# Shaping a nanobody against a CENP-V/GFA domain-containing protein

A glutamate on a strand of the target, a CENP-V/GFA domain-containing protein, met two loops of the starting nanobody at once. All structures and outcomes here were computed, by comparing predicted interfaces, and none was measured.

Target: MGELTGKCLCGGVRLRVKGAIIGANHCHCESCRRATSSPVTSFFTVASQDGFLEGEPLRFFASSPGVKRGFCSHCGAPLSYQSDQRPGETDFYVMLLEEPAAITMRQHDHWNERVGWLNVVDDLPKDEG

Starting binder: QVQLVETGGGLVQPGGSLRLSCTASGFDFSLAYLNWVRQAPGKGLEWLSSIGPGSGYTTYADSVKGRFTISRDNAKNTLYLQMNSLQPDDTAVYFCARIVYSLEDGRISYWGQGTQVTVSS

The two are predicted to dock like this:
């Protein structure tokens, strides 16, 4: 018990996460917007050894050199992100979690790339780049 | 220690039916995503069907859709495959499997030893 669980839209892939939350951010960058068709994407980060995906429709997409994105091939839901520039760490989308409020968000990243019509009002740090 | 044990294989005539069972231990069965896979003589592995936790998600390969039904009984830690309208090309060793993807280590597969199904006049 003491672990976080989540699933994709169709339930075909299940997420299980244990261990410490290393990071939690709202990303405004163009790649994240395109990957989700959304103006901002909320991630949390764990050590890769603490992250598990299970289900037949799980697939991975190499979106650029050194980047690997997990997704469900049945419903299309994006699941995970790993980059060689952050070895041993995995990002998961917060909204996959059964209880997304268990994650305390810590910052906004790529704030200068945000879509102008989206107004987010909070006290979190806003990193420009 | 993860264990998966298949039973229920045998010899059956074309058009016949069999029900396979897979008894599991060593993990929380009720939370697991489970699979049936077969290997025909001289062929590679063929995924057949998957069932998610709580039996809310099932999927089938086109080759068996409409003829095979996957189910589970969480109280008995048992996975089932009901096979109807069997034909000679269904002859294979049938395995149950649990497949987990570790974001550190990659794919981790747990397999039973398999049960033989032979469809022959």
């Amino acid at each position: 018990m003491g672990e976080l669980t989540g699933k994709c839209l169709c339930g075909g892939v299940r997420l299980r996460v244990k261990g410490a939350i290393i990071g939690a951010n709202h990303c405004h960058c163009e790649s994240c917007r395109r990957a989700t068709s959304s103006p901002v994407t909320s991630f949390f980060t764990v050590a890769s050894q603490d992250g598990f995906l299970e289900g037949e429709p799980l697939r991975f997409f190499a979106s650029s050199p050194g980047v690997k994105r997990g997704f469900c091939s049945h419903c299309g839901a994006p699941l995970s992100y790993q980059s060689d520039q952050r070895p041993g760490e995995t990002d998961f989308y917060v909204m996959l979690l059964e209880e997304p409020a268990a994650i305390t968000m810590r910052q906004h990243d790529h704030w200068n790339e945000r879509v102008g019509w989206l107004n987010v009002v909070d006290d979190l740090p806003k990193d420009e780049g | 220690q993860v264990q998966l044990v298949e039973t229920g294989g045998g010899l059956v005539q074309p058009g016949g039916s069999l029900r396979l069972s897979c008894t599991a231990s060593g993990f929380d069965f009720s939370l697991a995503y489970l699979n049936w896979v077969r290997q025909a003589p001289g062929k590679g592995l063929e995924w057949l069907s998957s069932i998610g936790p709580g039996s809310g998600y099932t999927t089938y390969a086109d080759s068996v859709k409409g003829r095979f039904t996957i189910s589970r009984d969480n109280a008995k830690n048992t996975l089932y495959l009901q096979m109807n309208s069997l034909q000679p090309d269904d002859t294979a060793v049938y395995f149950c499997a649990r497949i987990v993807y570790s974001l550190e280590d990659g794919r981790i597969s747990y397999w039973g030893q398999g049960t033989q199904v032979t469809v022959s006049s």

Numbering is sequential along each chain, with no antibody scheme. That glutamate, target Glu54, lay against CDR1 and CDR3, while CDR2 covered nearby target loops.

## R98K

Binder Arg98 formed a salt bridge with target Glu54, near target Arg16. With lysine there, predicted binding was severely compromised. No reliable pose emerged. Since lysine keeps the charge, arginine's reach and broad guanidinium group probably mattered.

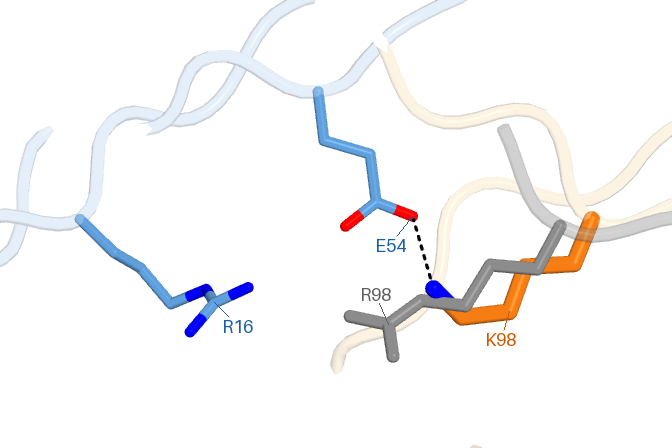
R98K beside target Arg16 and Glu54, with the old side chain gray, the new orange and target residues blue. In every panel, a dashed line is a polar contact in that particular model; the text follows the consensus of the predictions, so the two can differ.

## Y101F

Binder Tyr101 paired backbones with target Leu53, lay against Leu58 and Phe60, and hydrogen-bonded to Lys68. Engineered into the current lead, Y101F greatly loosened modelled binding. The binder's placement became uncertain, suggesting that the hydroxyl's bond to Lys68 was important.

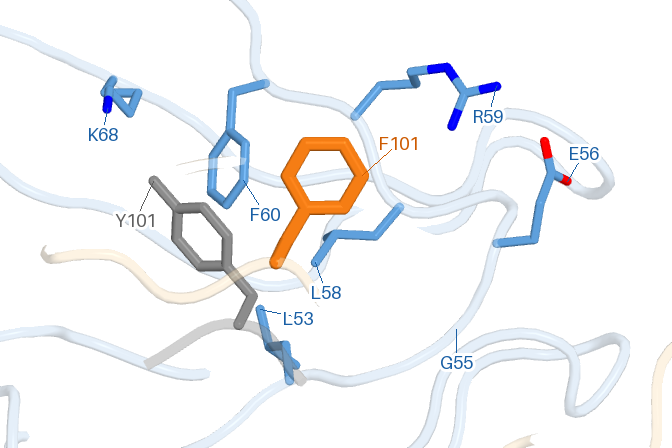
Y101F among target Leu53, Leu58, Phe60 and Lys68.

## Y57L, R98H, V100Y and Y101I

Binder Tyr57 covered target Cys10 to Gly12 and His74, and binder Val100 touched target Phe52 and Glu54. When both changed alongside Arg98 and Tyr101, the complex was predicted to form far less readily. No dependable pose remained, and no single mutation could be blamed.

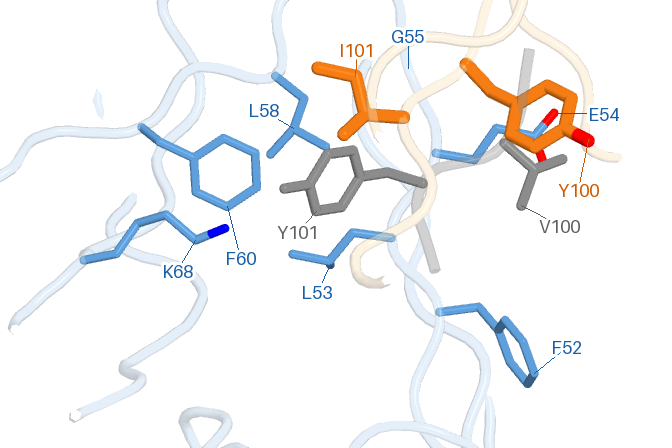
Y101I and V100Y near target Phe52, Glu54 and Phe60.

## T59H, R98N and E104S

Binder Thr59 grazed target Glu56, Arg98 held target Glu54, and Glu104 paired backbones with target Ser48. This design was predicted to bind far more weakly than the current lead. His59 hydrogen-bonded to target His74, but Asn98 reduced the salt bridge to a hydrogen bond and Ser104 lost the backbone pairing. Those losses plausibly outweighed the gain.

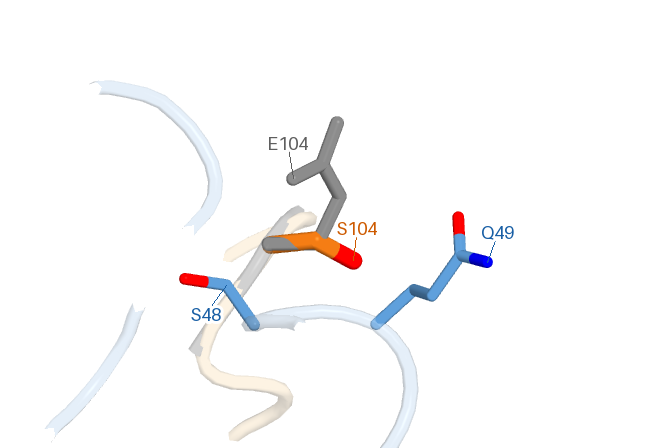
E104S beside target Ser48 and Gln49.

## L31F, Y33F, P53G and E104A

Binder Leu31 and Pro53 brushed target Arg14, Tyr33 covered target Gly12, Glu54 and Gly55, and Glu104 met target Ser48 and Gln49. As modelled, the mutant bound much like the current lead and was not kept. Phe31 leaned on Arg14, while Phe33 and Ala104 retained their backbone bonds. Packing lost elsewhere may have offset any gain.

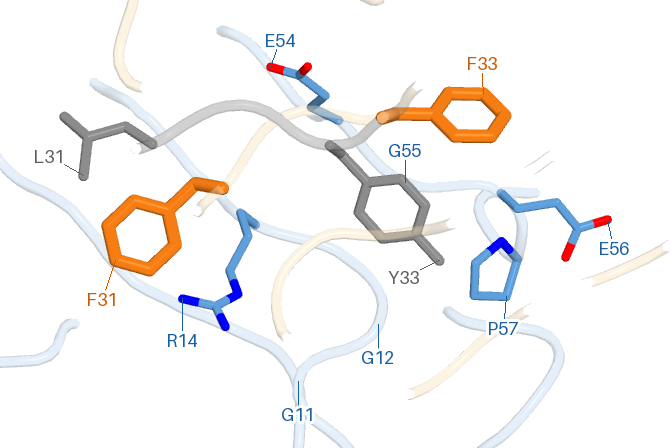
Y33F and L31F near target Arg14, Glu54 and Glu56.

## S50D

Binder Ser50 just reached target Glu56. Predicted binding after S50D was far worse than the current lead's. No convincing complex appeared, probably because the two carboxylates would repel.

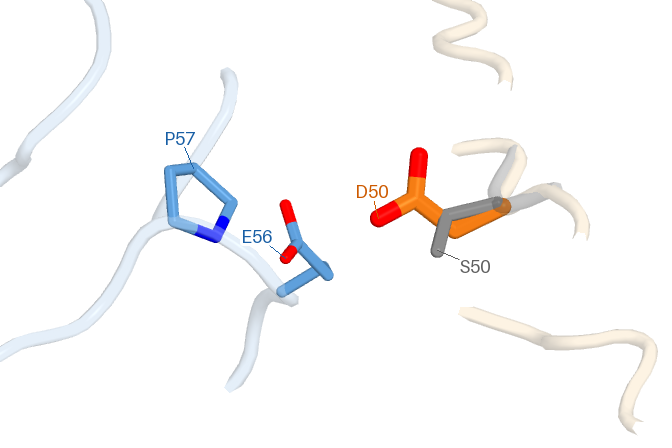
S50D laid onto the earlier pose, beside target Glu56 and Pro57.

## L31V, R98S and S102R

Binder Leu31 skimmed target Arg14 and Glu54, Arg98 bridged to Glu54, and Ser102 rested on target Phe52. With all three replaced, expected binding was badly compromised. The pose was unresolved. Losing the salt bridge was a likely contributor, though not isolated.

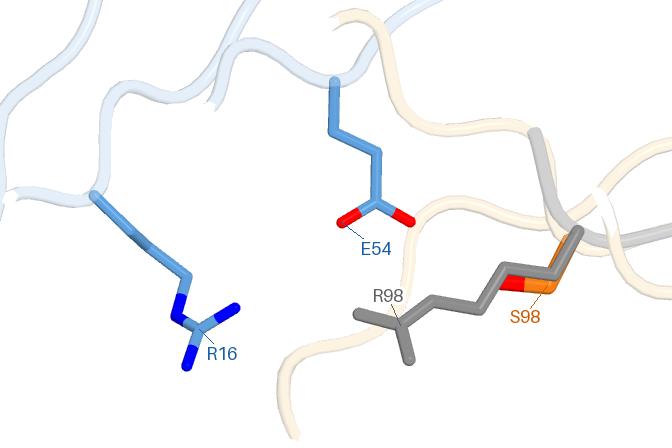
R98S laid onto the earlier pose, near target Arg16 and Glu54.

## Y57F, I99F and V100L

Binder Tyr57 hydrogen-bonded to target His74, Ile99 grazed target Glu54 and Gly55, and Val100 touched target Phe52. Built into the current lead, these mutations sharply loosened predicted binding. No trustworthy pose was found. The larger CDR3 side chains may have crowded the target strand.

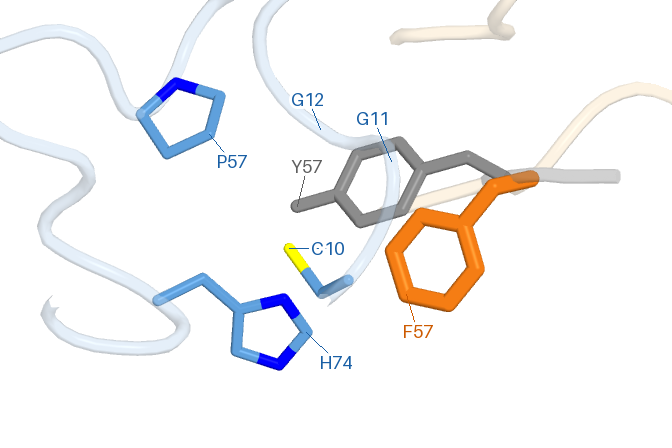
Y57F laid onto the earlier pose, near target Cys10, Gly11 and His74.

## S102N

Binder Ser102 lay against target Phe52. With asparagine there, the complex was predicted to form more readily, and this design became the current lead. Asn102 kept that contact and hydrogen-bonded to the backbone of target Gln49, which the longer amide could presumably reach better. Binder Leu103 also gained target Phe60, although Tyr101 lost its packing against target Leu53.

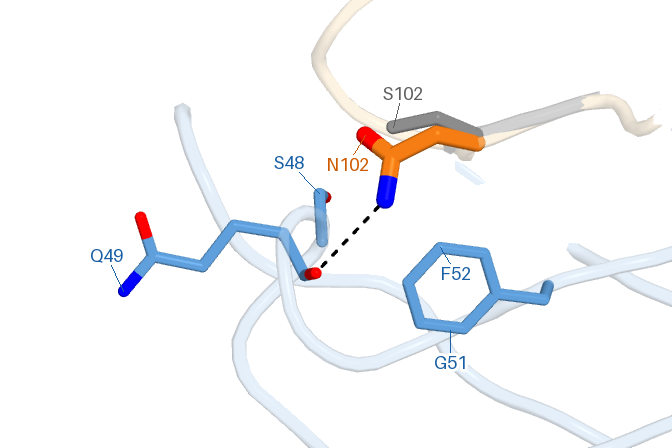
S102N beside target Gln49 and Phe52.

## Y33V

Binder Tyr33 now hydrogen-bonded to the backbones of target Gly11 and Arg14. The valine design was computed to bind about as strongly as the current lead and was set aside. Val33 lost those bonds but still touched Arg14 and kept the backbone bond to target Glu54, suggesting that the ring was dispensable.

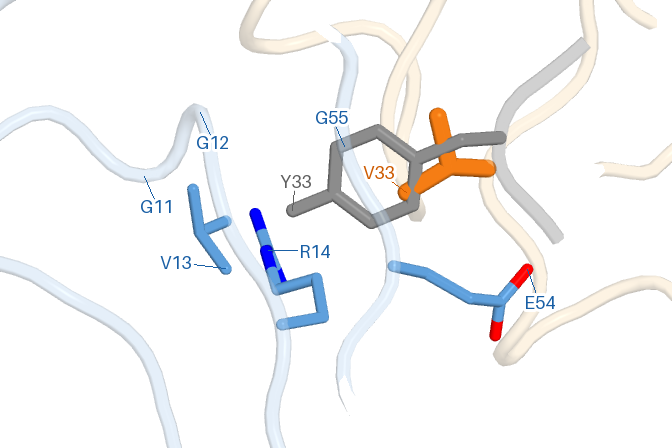
Y33V near target Gly11, Arg14 and Glu54.

## S55G, E104A and D105L

Binder Ser55 and Asp105 had no persistent target partners, while Glu104 met target Ser48 and Gln49. This combination bound more tightly in the prediction and was carried forward. Ala104 kept the same contacts and the others gained none, so contacts did not explain the improvement.

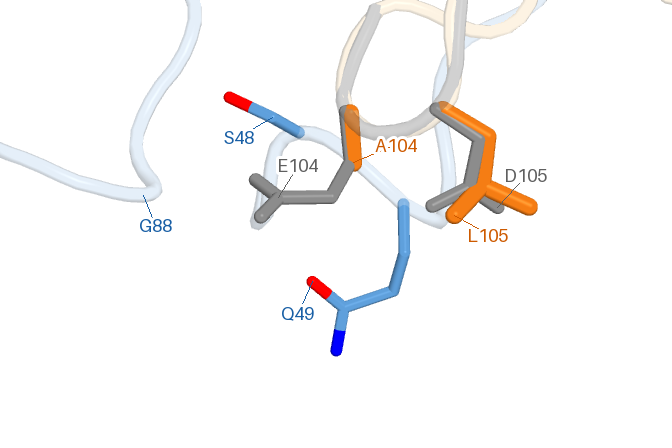
E104A and D105L near target Ser48, Gln49 and Gly88.

## A32R, Y33R, R98Y and V100H

Binder Ala32, Tyr33, Arg98 and Val100 all touched target Glu54, the alanine only lightly. Modelled binding after these mutations was far worse than the current lead's. The binder found no reliable position, so the new arginines apparently could not replace the original salt bridge.

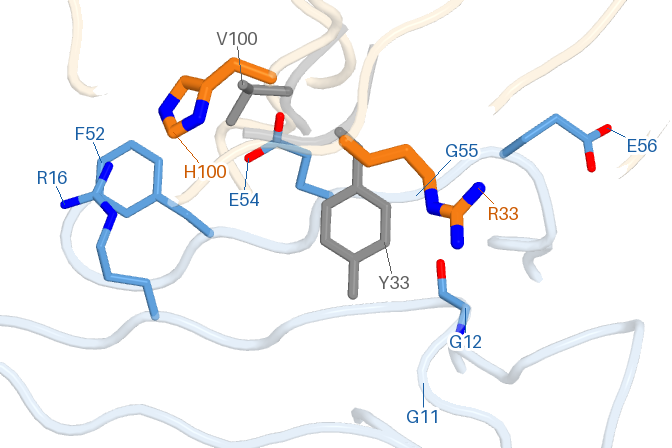
Y33R and V100H laid onto the earlier pose, near target Phe52 and Glu54.

## G54D

Binder Gly54 made no lasting target contact. With aspartate there, predicted binding was essentially untouched, and the current lead stayed. Asp54 found no partner either, presumably facing solvent.

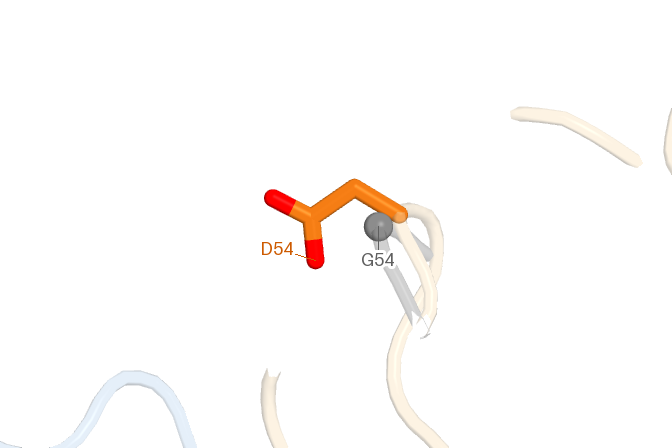
G54D, with no target residue near enough to draw.

## Y33F, P53G and G54D

Binder Tyr33 bonded to the target Gly11 backbone and lay against Val13 and Arg14, while binder Pro53 and Gly54 had no stable contacts. Introduced together, these mutations loosened predicted binding. Phe33 lost those three contacts while gaining target Glu56, and Asp54 only brushed Arg14, perhaps too little compensation.

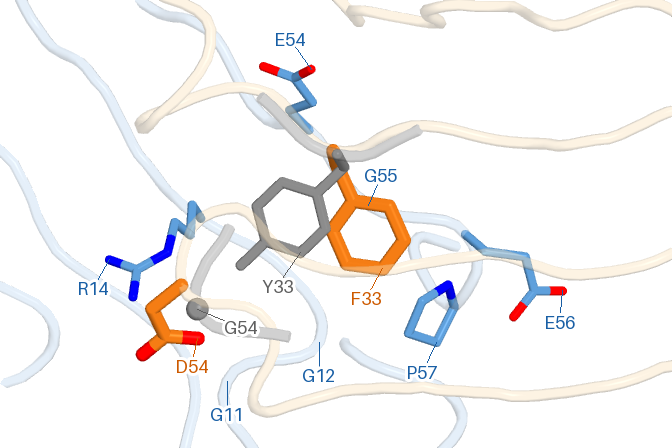
Y33F and G54D near target Gly11, Arg14 and Glu54.

## Y33K, R98H, N102Y and A104N

Binder Tyr33 and Arg98 held target Glu54, while Asn102 and Ala104 bonded to the target backbone at Gln49 and Ser48. After these mutations, the complex was expected to form far less readily. No credible pose survived, plausibly because both patches were disturbed at once.

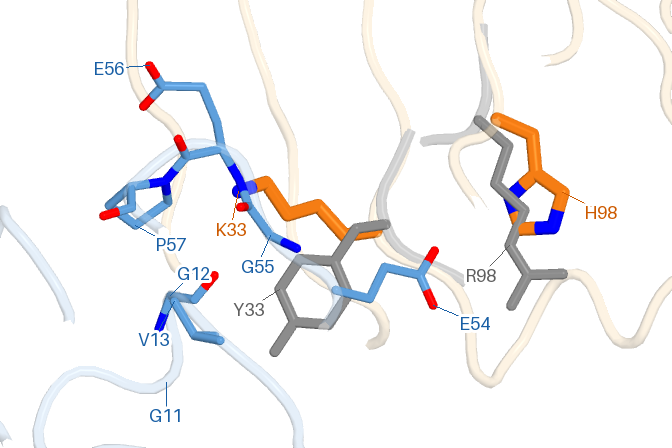
Y33K and R98H laid onto the earlier pose, near target Gly12 and Glu54.

## Y33H, S50T, Y57V and V100Y

Binder Tyr33 and Val100 contacted target Glu54, Ser50 grazed target Glu56, and Tyr57 covered the target's Cys10 loop. This design was predicted to bind far more weakly than the current lead. Its placement was uncertain. Lost aromatic packing at position 57 or extra bulk at 100 could have contributed.

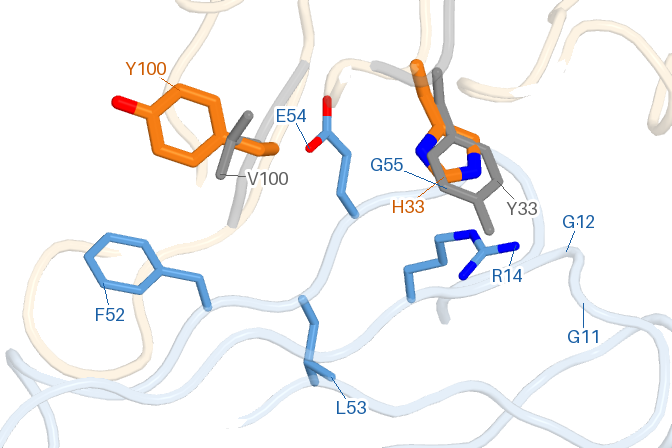
Y33H and V100Y near target Arg14, Phe52 and Glu54.

## Y33V, G52A, P53G and G54D

Binder Tyr33 lay across target Gly11 to Arg14 and Glu54, while binder Gly52, Pro53 and Gly54 lacked steady partners. As modelled, this mutant bound more tightly and became the current lead. Asp54 formed a salt bridge with target Arg14, Val33 kept the backbone bond to Glu54, and Ala52 skimmed target Gly11 and Arg14. Neither Y33V nor G54D had helped alone, so the smaller residue and altered CDR2 may together have let the aspartate reach the arginine.

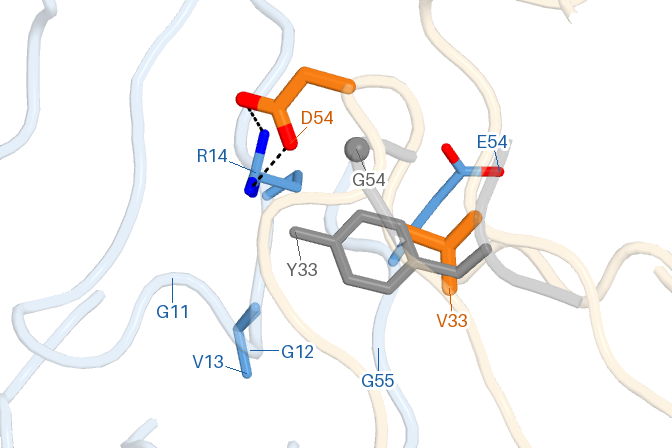
Y33V and G54D near target Arg14 and Glu54.

## Y57D, V100I, L103I and A104I

Binder Leu103 sat in a pocket including target Phe52, Phe60, Gln82, Thr90 and Phe92. Binder Tyr57, Val100 and Ala104 touched target His74, Phe52 and Ser48, respectively. Predicted binding after these mutations was far worse than the current lead's. No secure pose remained. Isoleucine's branching may have suited the pocket poorly, but the mutations were not separated.

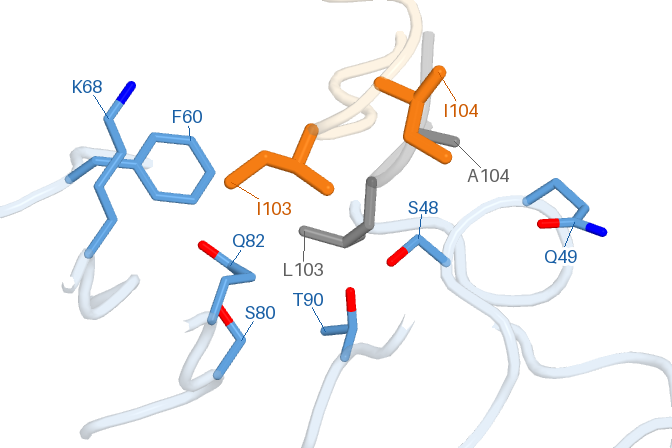
L103I and A104I near target Ser48, Phe60, Gln82 and Thr90.

## What this target wants

The best design carried Y33V, G52A, P53G, G54D, S55G, S102N, E104A and D105L. It had a confidently modelled interface and far better predicted binding than the start.

Final binder: QVQLVETGGGLVQPGGSLRLSCTASGFDFSLAVLNWVRQAPGKGLEWLSSIAGDGGYTTYADSVKGRFTISRDNAKNTLYLQMNSLQPDDTAVYFCARIVYNLALGRISYWGQGTQVTVSS

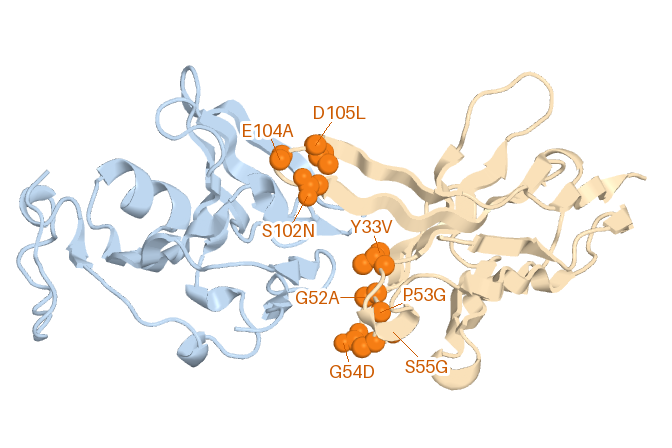
The final complex, with the target pale blue, the binder pale orange and mutated side chains as orange spheres.

The predictions favored a CDR3 that bonded to the target backbone from Ser48 to Leu53. Single mutations best supported binder Arg98 against target Glu54, Tyr101 with its hydroxyl toward target Lys68, and Asn102 reaching target Gln49. Compact Val100, pocket-filling Leu103 and aromatic Tyr57 also carried the binder's interface, although they were changed only in groups.

Binder positions 33 and 104 accepted smaller side chains that preserved their backbone bonds. Aspartate at binder position 54 paired with target Arg14 only alongside neighbouring mutations. The predictions argued against placing an acid at binder position 50, beside target Glu56, and against even conservative replacement of Arg98 or Tyr101. Every design that enlarged Val100 also fared badly, though always with other mutations present.